User: What surface does this nanobody cover on its target, a YokE-like PH domain-containing protein from Hungatella?

Target: MDEDLMFETGTKILEDRLKEADFDNIFVLFEQVCNSDDILTFTLKGYSESFQFVFDEYSYAIVFENGSCRTVKGTISLPDVTFRIHKAVALDIINGRVYSAVAHMNGDVDYIGYKDGAIRFISILENVLDEITDLARRYGA

Starting nanobody: QVQLVETGGGLVQPGGSLRLSCTASGFLLEDYITTWYRQAPGKQRELVAVILKGGVVTNYTDSVRGRFTISRDNTKNMVYLQMNSLKPEDTAVYYCNVLYSTSWGQGTQVTVSS

The two are predicted to dock like this:
């Protein structure tokens, strides 16, 4: 776990300074948190599902395979769920300005694939973002 | 102030059932991951079950899978642990907790004895 990156990125989120240049770091931290946080590793045990994200010109994937999480910069074949989100909306969701379920109801998040999978991912994301920002919430000034 | 209170423990025979409740004052449980832990005498506290925000994603330690069910009722601000087919090995003090809390409640004692 890269705690310095986590604190720096979490601070950017809390100070509303996260930008599209930070997407690479968000996905790196997502993978690290899912693979090393005690609660999330317990939660994800045995879980397999794959997610493609398209943020305008950016593409990323998150693959869960038997509880392990890996992220990919680019596209993967046959994802279980594909999310299509404008990059500004993705930043709003990550910064906590817009709840992801509300953004979906407003039509700002399109997805193709299993509805239950999309709901599962949203729940995982909210909990990963809590972990990424945890150090900054407790030790930031 | 923020507090978590566990209730519903007791003495039961093997094969019996209990439902534990976790209630919160000062905050909404729906905004947090909620966990159940247990601690048997002389053992370390162990994670038993988890329910993520949204209430859709749950998981369990292997020894209770299929017997225990974690759930939440956001209208009552409660999280539950339904424990069926109880075994003597389930005897412990059960605690609920939320992610990022370092404070533990008193817990609720579950004793499974013939």
């Amino acid at each position: 776990m890269d705690e310095d990156l986590m604190f720096e990125t979490g601070t950017k989120i809390l100070e509303d300074r996260l930008k599209e240049a930070d997407f690479d770091n968000i996905f790196v931290l997502f993978e690290q948190v899912c693979n090393s946080d005690d609660i999330l590793t317990f939660t994800l045990k045995g879980y397999s599902e794959s997610f493609q994200f398209v943020f305008d010109e950016y593409s990323y994937a998150i693959v869960f395979e038997n509880g392990s999480c890996r992220t990919v910069k680019g596209t993967i074949s046959l994802p279980d769920v594909t999310f299509r989100i404008h990059k500004a909306v993705a930043l709003d969701i990550i910064n906590g300005r817009v709840y992801s379920a509300v953004a979906h109801m407003n039509g700002d998040v399109d997805y193709i694939g299993y509805k239950d999978g999309a709901i599962r991912f949203i729940s995982i994301l909210e909990n990963v973002l809590d972990e990424i920002t945890d150090l900054a919430r407790r030790y930031g000034a | 102030q923020v507090q978590l209170v566990e209730t519903g423990g007791g003495l039961v025979q093997p094969g019996g059932s209990l439902r534990l409740s976790c209630t919160a004052s000062g905050f909404l449980l729906e905004d947090y991951i909620t966990t159940w832990y247990r601690q048997a005498p002389g053992k370390q506290r162990e994670l038993v079950a988890v329910i993520l925000k949204g209430g859709v994603v749950t998981n369990y330690t292997d020894s209770v899978r299929g017997r225990f069910t974690i759930s939440r009722d956001n209208t009552k601000n409660m999280v539950y642990l339904q424990m069926n087919s109880l075994k003597p090995e389930d005897t412990a003090v059960y605690y609920c907790n939320v992610l990022y809390s370092t404070s533990w409640g008193q817990g609720t004692q579950v004793t499974v004895s013939s």

Reply: It covers a mostly helical patch. One stretch of the target offers Ile39, Phe42 and Thr43, while a more polar one runs from Ile119 through Asn127 to Asp130 and Glu131. All structures and binding outcomes here are computed, not measured. Numbering is sequential along each chain and follows no antibody scheme.

User: How does Leu52Ile, in the binder's CDR2, affect the favourability of binding?

Reply: Predicted favourability goes down. Leu52 rests against the target's Thr43, Ile124 and Asn127. Isoleucine branches closer to the backbone, but the variant has no reliable pose, so contacts cannot explain the loss. The starting design remains the current lead.

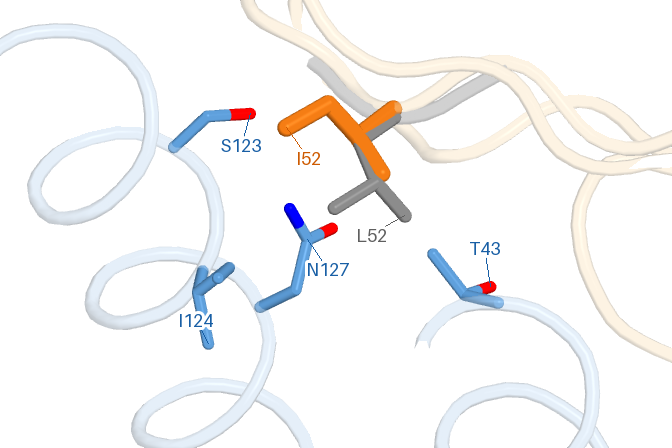
Leu52Ile laid onto the starting pose, with the old side chain gray, the new one orange and target residues Thr43, Ser123, Ile124 and Asn127 blue. Throughout, dashed lines are the polar contacts of just the one model drawn; the discussion ignores those that don't recur across predictions.

User: Would Asn59Glu, also in CDR2, make a stronger or a weaker candidate?

Reply: Weaker, the prediction suggests, so Asn59 stays. It hydrogen-bonds to the target's backbone at Phe42, Thr43 and Lys45. The variant cannot be placed with confidence, but glutamate lacks the amide's hydrogen-bond donor, which plausibly matters beside backbone carbonyls.

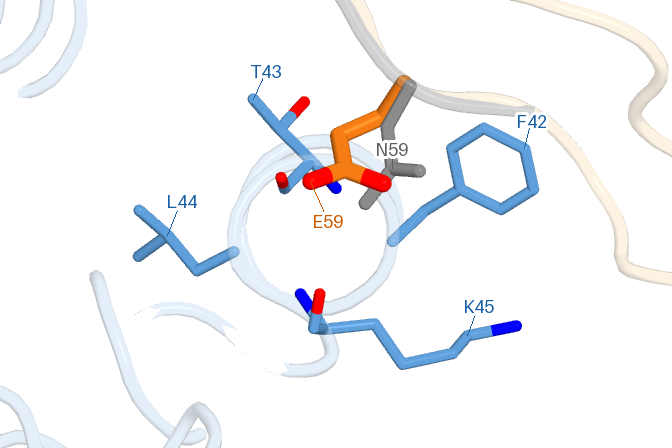
Asn59Glu laid onto the starting pose, beside target residues Phe42, Thr43, Leu44 and Lys45.

User: Does combining Leu52Ile with Tyr100His, in CDR3, lose or gain affinity?

Reply: It gains a great deal of predicted affinity and becomes the current lead. Ile52 keeps leucine's target partners and adds Ser123. Tyr100 hydrogen-bonds to the target's backbone at Asp130 and Glu131 and touches Asp134, whereas the smaller His100 sits against Glu131 and hydrogen-bonds to it. Since Leu52Ile alone fares worse, histidine appears to drive the gain.

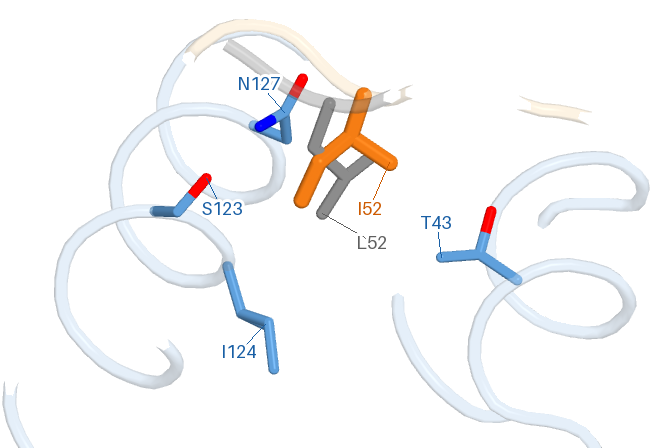
Leu52Ile among target residues Thr43, Ser123, Ile124 and Asn127.

User: Predict the consequence of Leu99Trp, in CDR3, for target engagement.

Reply: Stronger engagement is expected, and the mutation is carried forward. Leu99 touches only the target's Ile39, while tryptophan also reaches Leu40 and Glu131, so its broad ring probably covers this surface better. The binder's His100 stops packing against Glu131, but meets Ile39 and hydrogen-bonds to the target's Asp37.

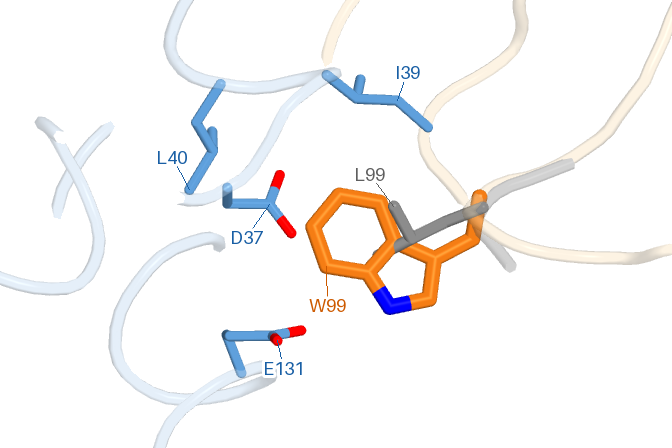
Leu99Trp with target residues Asp37, Ile39, Leu40 and Glu131.

User: What happens to the favourability of binding with Ile52His and Val56Trp, both in CDR2?

Reply: It falls sharply in the prediction, and neither is kept. In the current lead, Ile52 touches the target's Thr43 and Ser123; His52 hydrogen-bonds to Thr43 and Asn127. Trp56 retains valine's contact with the target's Ile119 but loses Arg120, and the binder's His100 lets go of Asp37 and Ile39. The new bonds may not repay the cost of burying a polar ring, though either mutation could be responsible.

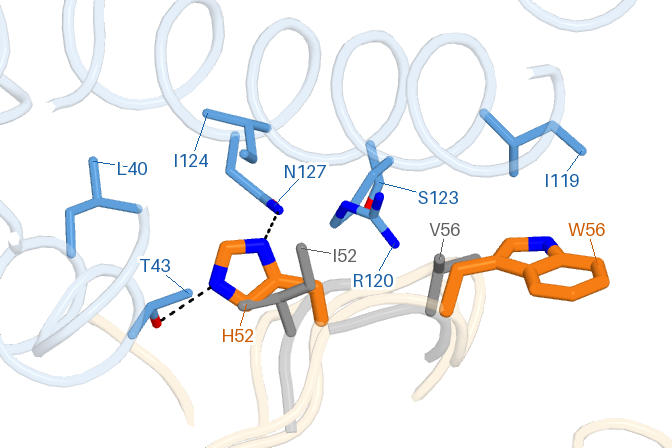
Ile52His and Val56Trp with target residues including Thr43, Ile119, Arg120 and Asn127.

User: Is a design with Lys53Leu, in CDR2, a stronger or a weaker candidate?

Reply: Much weaker, as modelled, so Lys53 stays. Lysine forms a salt bridge with the target's Asp130. Leucine lies against the target's Ser123 and Glu126, and its backbone hydrogen bond moves from Asn127 to Ser123. The binder's Val56 also loses its contacts. This acidic edge seems to prefer a positive partner to a greasy one.

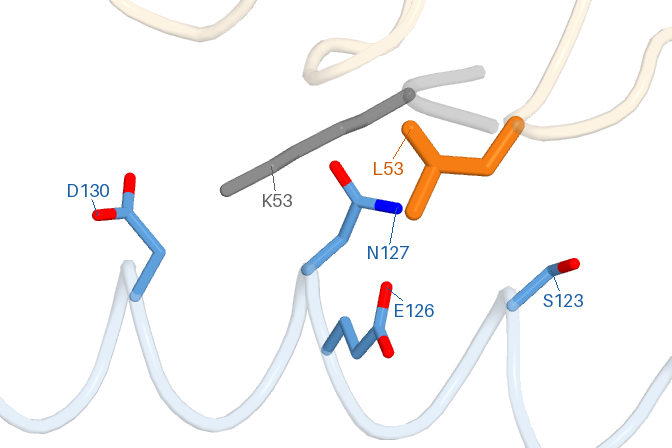
Lys53Leu beside target residues Ser123, Glu126, Asn127 and Asp130.

User: Does Ile52Gln lose or gain affinity relative to the current lead?

Reply: It loses a lot of predicted affinity and is set aside. Ile52 fits against the target's Thr43 and Ser123, while the glutamine variant yields no trustworthy pose. A flexible polar side chain may suit this spot poorly, but there are no contacts to confirm that.

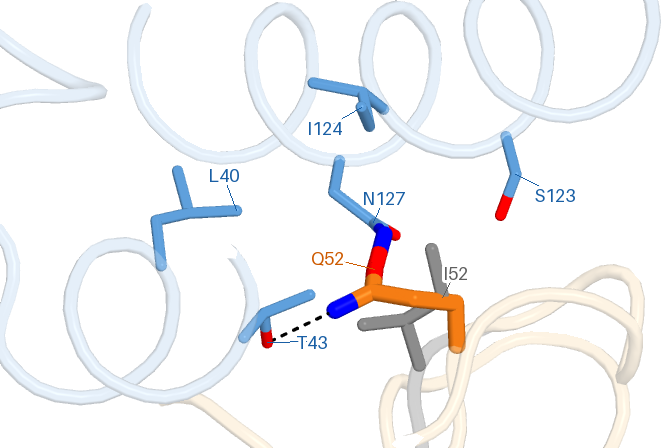
Ile52Gln with target residues Leu40, Thr43, Ser123, Ile124 and Asn127.

User: What should the reversal Ile52Leu do to engagement?

Reply: Essentially no change is predicted, so Ile52 remains. Leucine keeps the target's Thr43 and exchanges Ser123 for Ile124 and Asn127, while the binder's Val56 loses the target's Arg120. With Trp99 and His100 in the binder, either isomer seems to serve, so the earlier preference for leucine apparently depends on context.

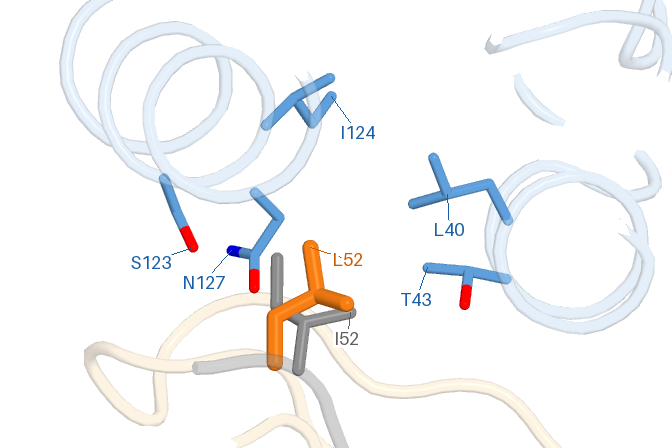
Ile52Leu with target residues Leu40, Thr43, Ser123, Ile124 and Asn127.

User: How is the favourability of binding affected by Val50Ala, in CDR2?

Reply: Computed favourability drops, and Val50 is retained. Valine touches the target's Phe42 and Thr43, whereas alanine reaches only Phe42. Trimming the side chain probably leaves a gap over this largely nonpolar patch.

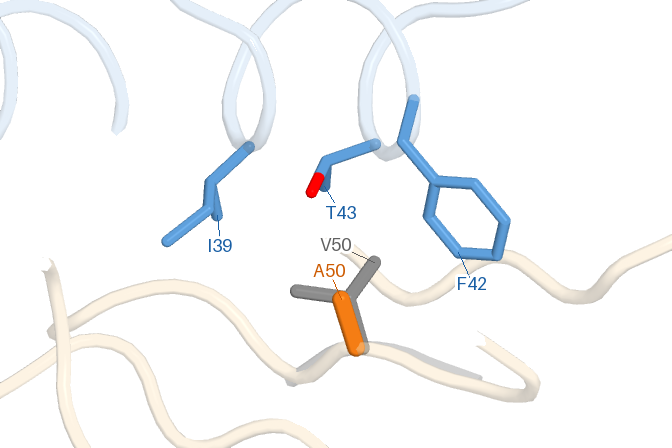
Val50Ala facing target residues Ile39, Phe42 and Thr43.

User: Would His100Met give a stronger or a weaker candidate?

Reply: A far weaker one, by prediction, so His100 stays. Histidine hydrogen-bonds to the target's Asp37 and leans on Ile39; methionine loses both and touches Asp134 instead. Its side chain cannot donate a hydrogen bond, a likely drawback among these acidic residues.

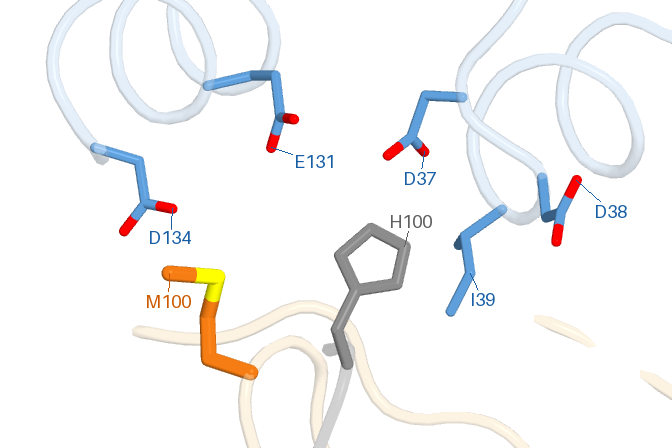
His100Met with target residues Asp37, Asp38, Ile39, Glu131 and Asp134.

User: Is affinity lost or gained with Val56Ser?

Reply: Modelled affinity is lost, and the current lead stands. Serine trades valine's packing against the target's Ile119 and Arg120 for a hydrogen bond to Ser123. In CDR3, Trp99 takes over the bond to the target's Asp37 from His100, which also leaves Ile39. The polar contact seems a poor substitute for valine's nonpolar ones.

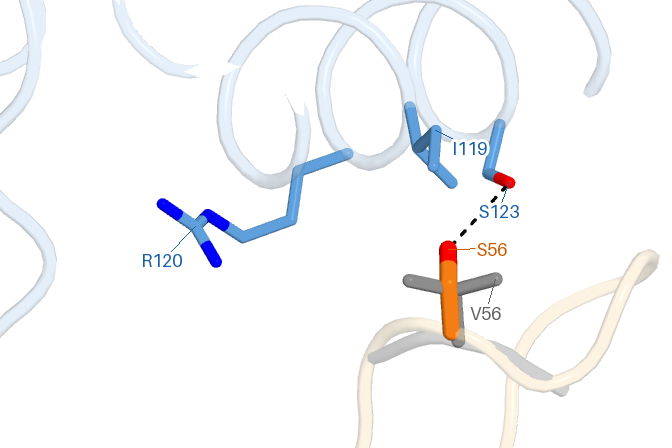
Val56Ser beside target residues Ile119, Arg120 and Ser123.

User: Predict how Val57Met, in CDR2, affects engagement.

Reply: Engagement is predicted to strengthen, making this the current lead. Valine touches the target's Thr43 and Arg120; methionine keeps both and extends to Leu44 and Tyr47. Its length and flexibility probably let it fill space that valine cannot.

Elsewhere, the binder's Lys53 gains a salt bridge to the target's Glu126, and framework residues Leu47 and Tyr60 pick up the target's Ile39 and Lys45 respectively. The binder's Ile33 and Thr35 leave Ile39, and its Ile52 leaves Thr43.

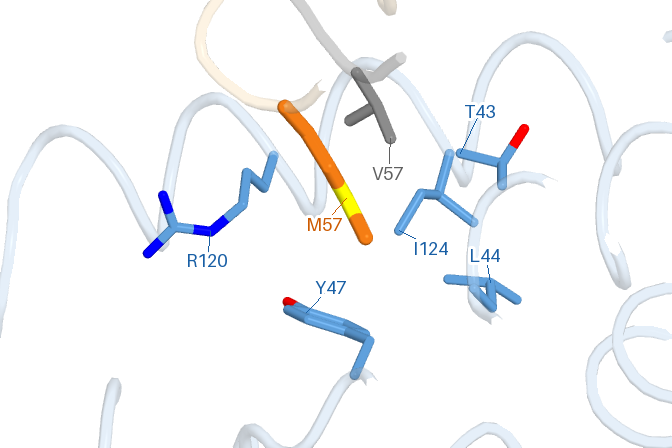
Val57Met among target residues Thr43, Leu44, Tyr47, Arg120 and Ile124.

User: How do Val50Gln and Trp99Leu together affect the favourability of binding?

Reply: Predicted favourability falls steeply, and both are dropped. Val50 covers the target's Phe42 and Thr43, while Trp99 now spans Ile39, Leu40, Asn127 and Glu131 and hydrogen-bonds to Asp130. No dependable pose emerges for the variant. Leu99 has already fared worse than tryptophan, and glutamine may be too polar beside Phe42, but their shares cannot be separated.

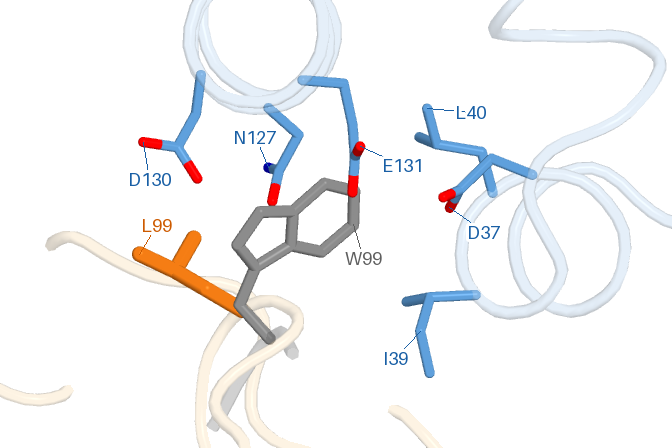
Trp99Leu with target residues Asp37, Ile39, Leu40, Asn127, Asp130 and Glu131.

User: Does Trp99Arg make a stronger or a weaker candidate?

Reply: Neither; it is predicted to be about equivalent, so Trp99 stays. Arginine still lies against the target's Ile39 and Glu131, gives up Leu40, Asn127 and Asp130, and forms salt bridges with Asp37 and Glu131. The binder's His100 loses its bond to Asp37. Charge pairing may roughly make up for the lost ring contacts.

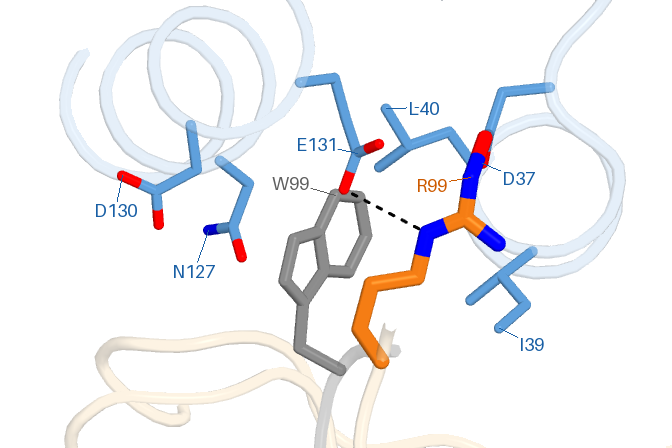
Trp99Arg with target residues Asp37, Ile39, Leu40, Asn127, Asp130 and Glu131.

User: Does a design with Lys53His and Val56Arg lose or gain affinity?

Reply: It suffers a large loss of computed affinity and is not kept. His53 retains the backbone hydrogen bond to the target's Ser123 but lacks the salt bridge to Glu126. Val56 touches the target's Asp116, Ile119 and Arg120, whereas Arg56 touches only Ile119. Lost charge pairing and reduced packing could both contribute.

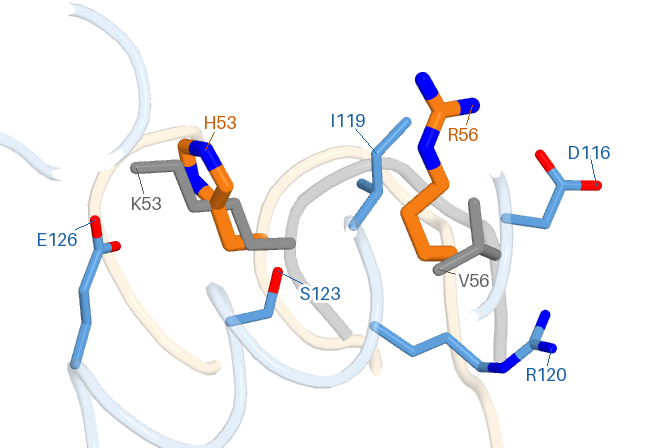
Lys53His and Val56Arg with target residues Asp116, Ile119, Arg120, Ser123 and Glu126.

User: What follows for engagement from Val50Ile with Trp99Lys?

Reply: Weaker engagement is expected, so the current lead holds. Ile50 adds the target's Ile39 to valine's contacts. Lys99, like arginine, swaps some of tryptophan's contacts for salt bridges with the target's Asp37 and Glu131. These contacts do not explain the decline, and neither mutation can be singled out.

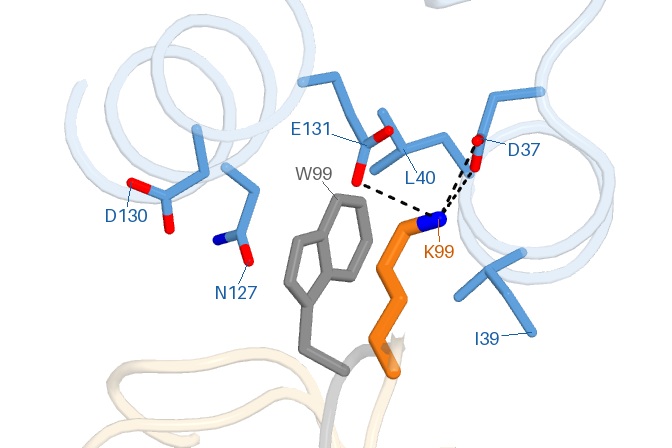
Trp99Lys with target residues Asp37, Ile39, Leu40, Asn127, Asp130 and Glu131.

User: How does the favourability of binding respond to Ile33His, in CDR1, with Lys53Thr?

Reply: It goes down in the prediction, and neither is adopted. His33 keeps isoleucine's contact with the target's Asn127, adds a hydrogen bond to it and reaches Ile39. Thr53 preserves the backbone bond to the target's Ser123 but loses the salt bridge to Glu126. That loss fits the other Lys53 replacements, although His33 may also play a part.

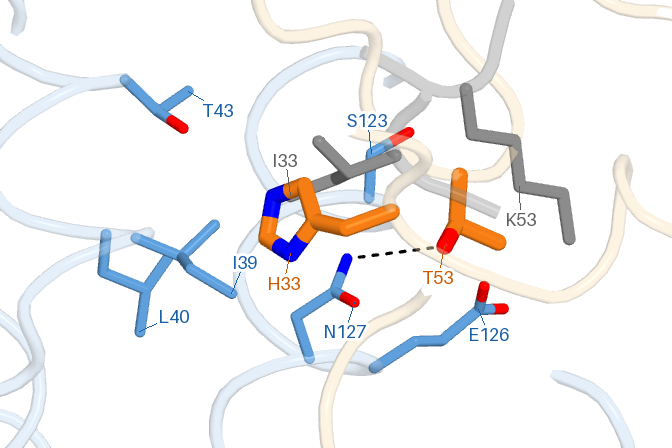
Ile33His and Lys53Thr with target residues including Ile39, Ser123, Glu126 and Asn127.

User: Which design is best overall?

Reply: The one carrying Leu52Ile, Val57Met, Leu99Trp and Tyr100His, which is predicted to bind far better than the start and has a confidently modelled interface.

Its sequence: QVQLVETGGGLVQPGGSLRLSCTASGFLLEDYITTWYRQAPGKQRELVAVIIKGGVMTNYTDSVRGRFTISRDNTKNMVYLQMNSLKPEDTAVYYCNVWHSTSWGQGTQVTVSS

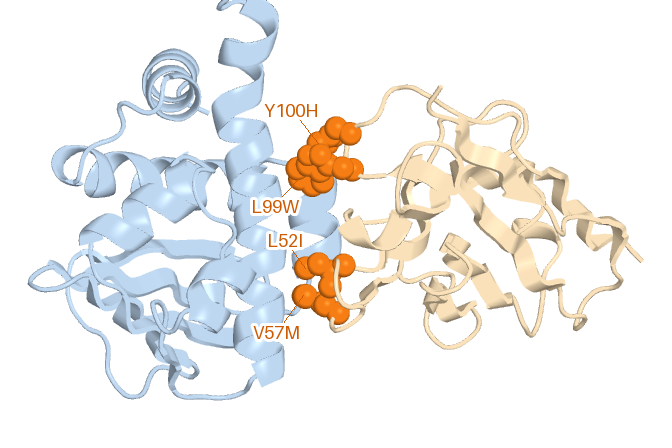
The whole final complex, with the target pale blue, the binder pale orange and the side chains that differ from the start as orange spheres.

User: What does this target want from a binder?

Reply: The predictions favor a nonpolar CDR2 centre with well-placed polar partners around it. In the binder, that means Val50 over the target's Phe42 and Thr43, isoleucine or leucine at 52, a compact Val56 against the target's Ile119 and Arg120, and a longer Met57 reaching its Leu44 and Tyr47. Alongside these, Asn59 hydrogen-bonds to the target's backbone and Lys53 pairs with its Glu126 or Asp130.

In CDR3, they favor tryptophan or arginine at 99, spanning the target's Ile39 and Glu131, and histidine at 100, bonding to its Asp37 or Glu131.

They argue against shrinking Val50, putting glutamine at 52 or serine at 56, removing the positive charge at 53, making 59 acidic or placing methionine at 100. Extra hydrogen bonds do not reliably improve predicted binding when existing packing or a salt bridge is given up along the way.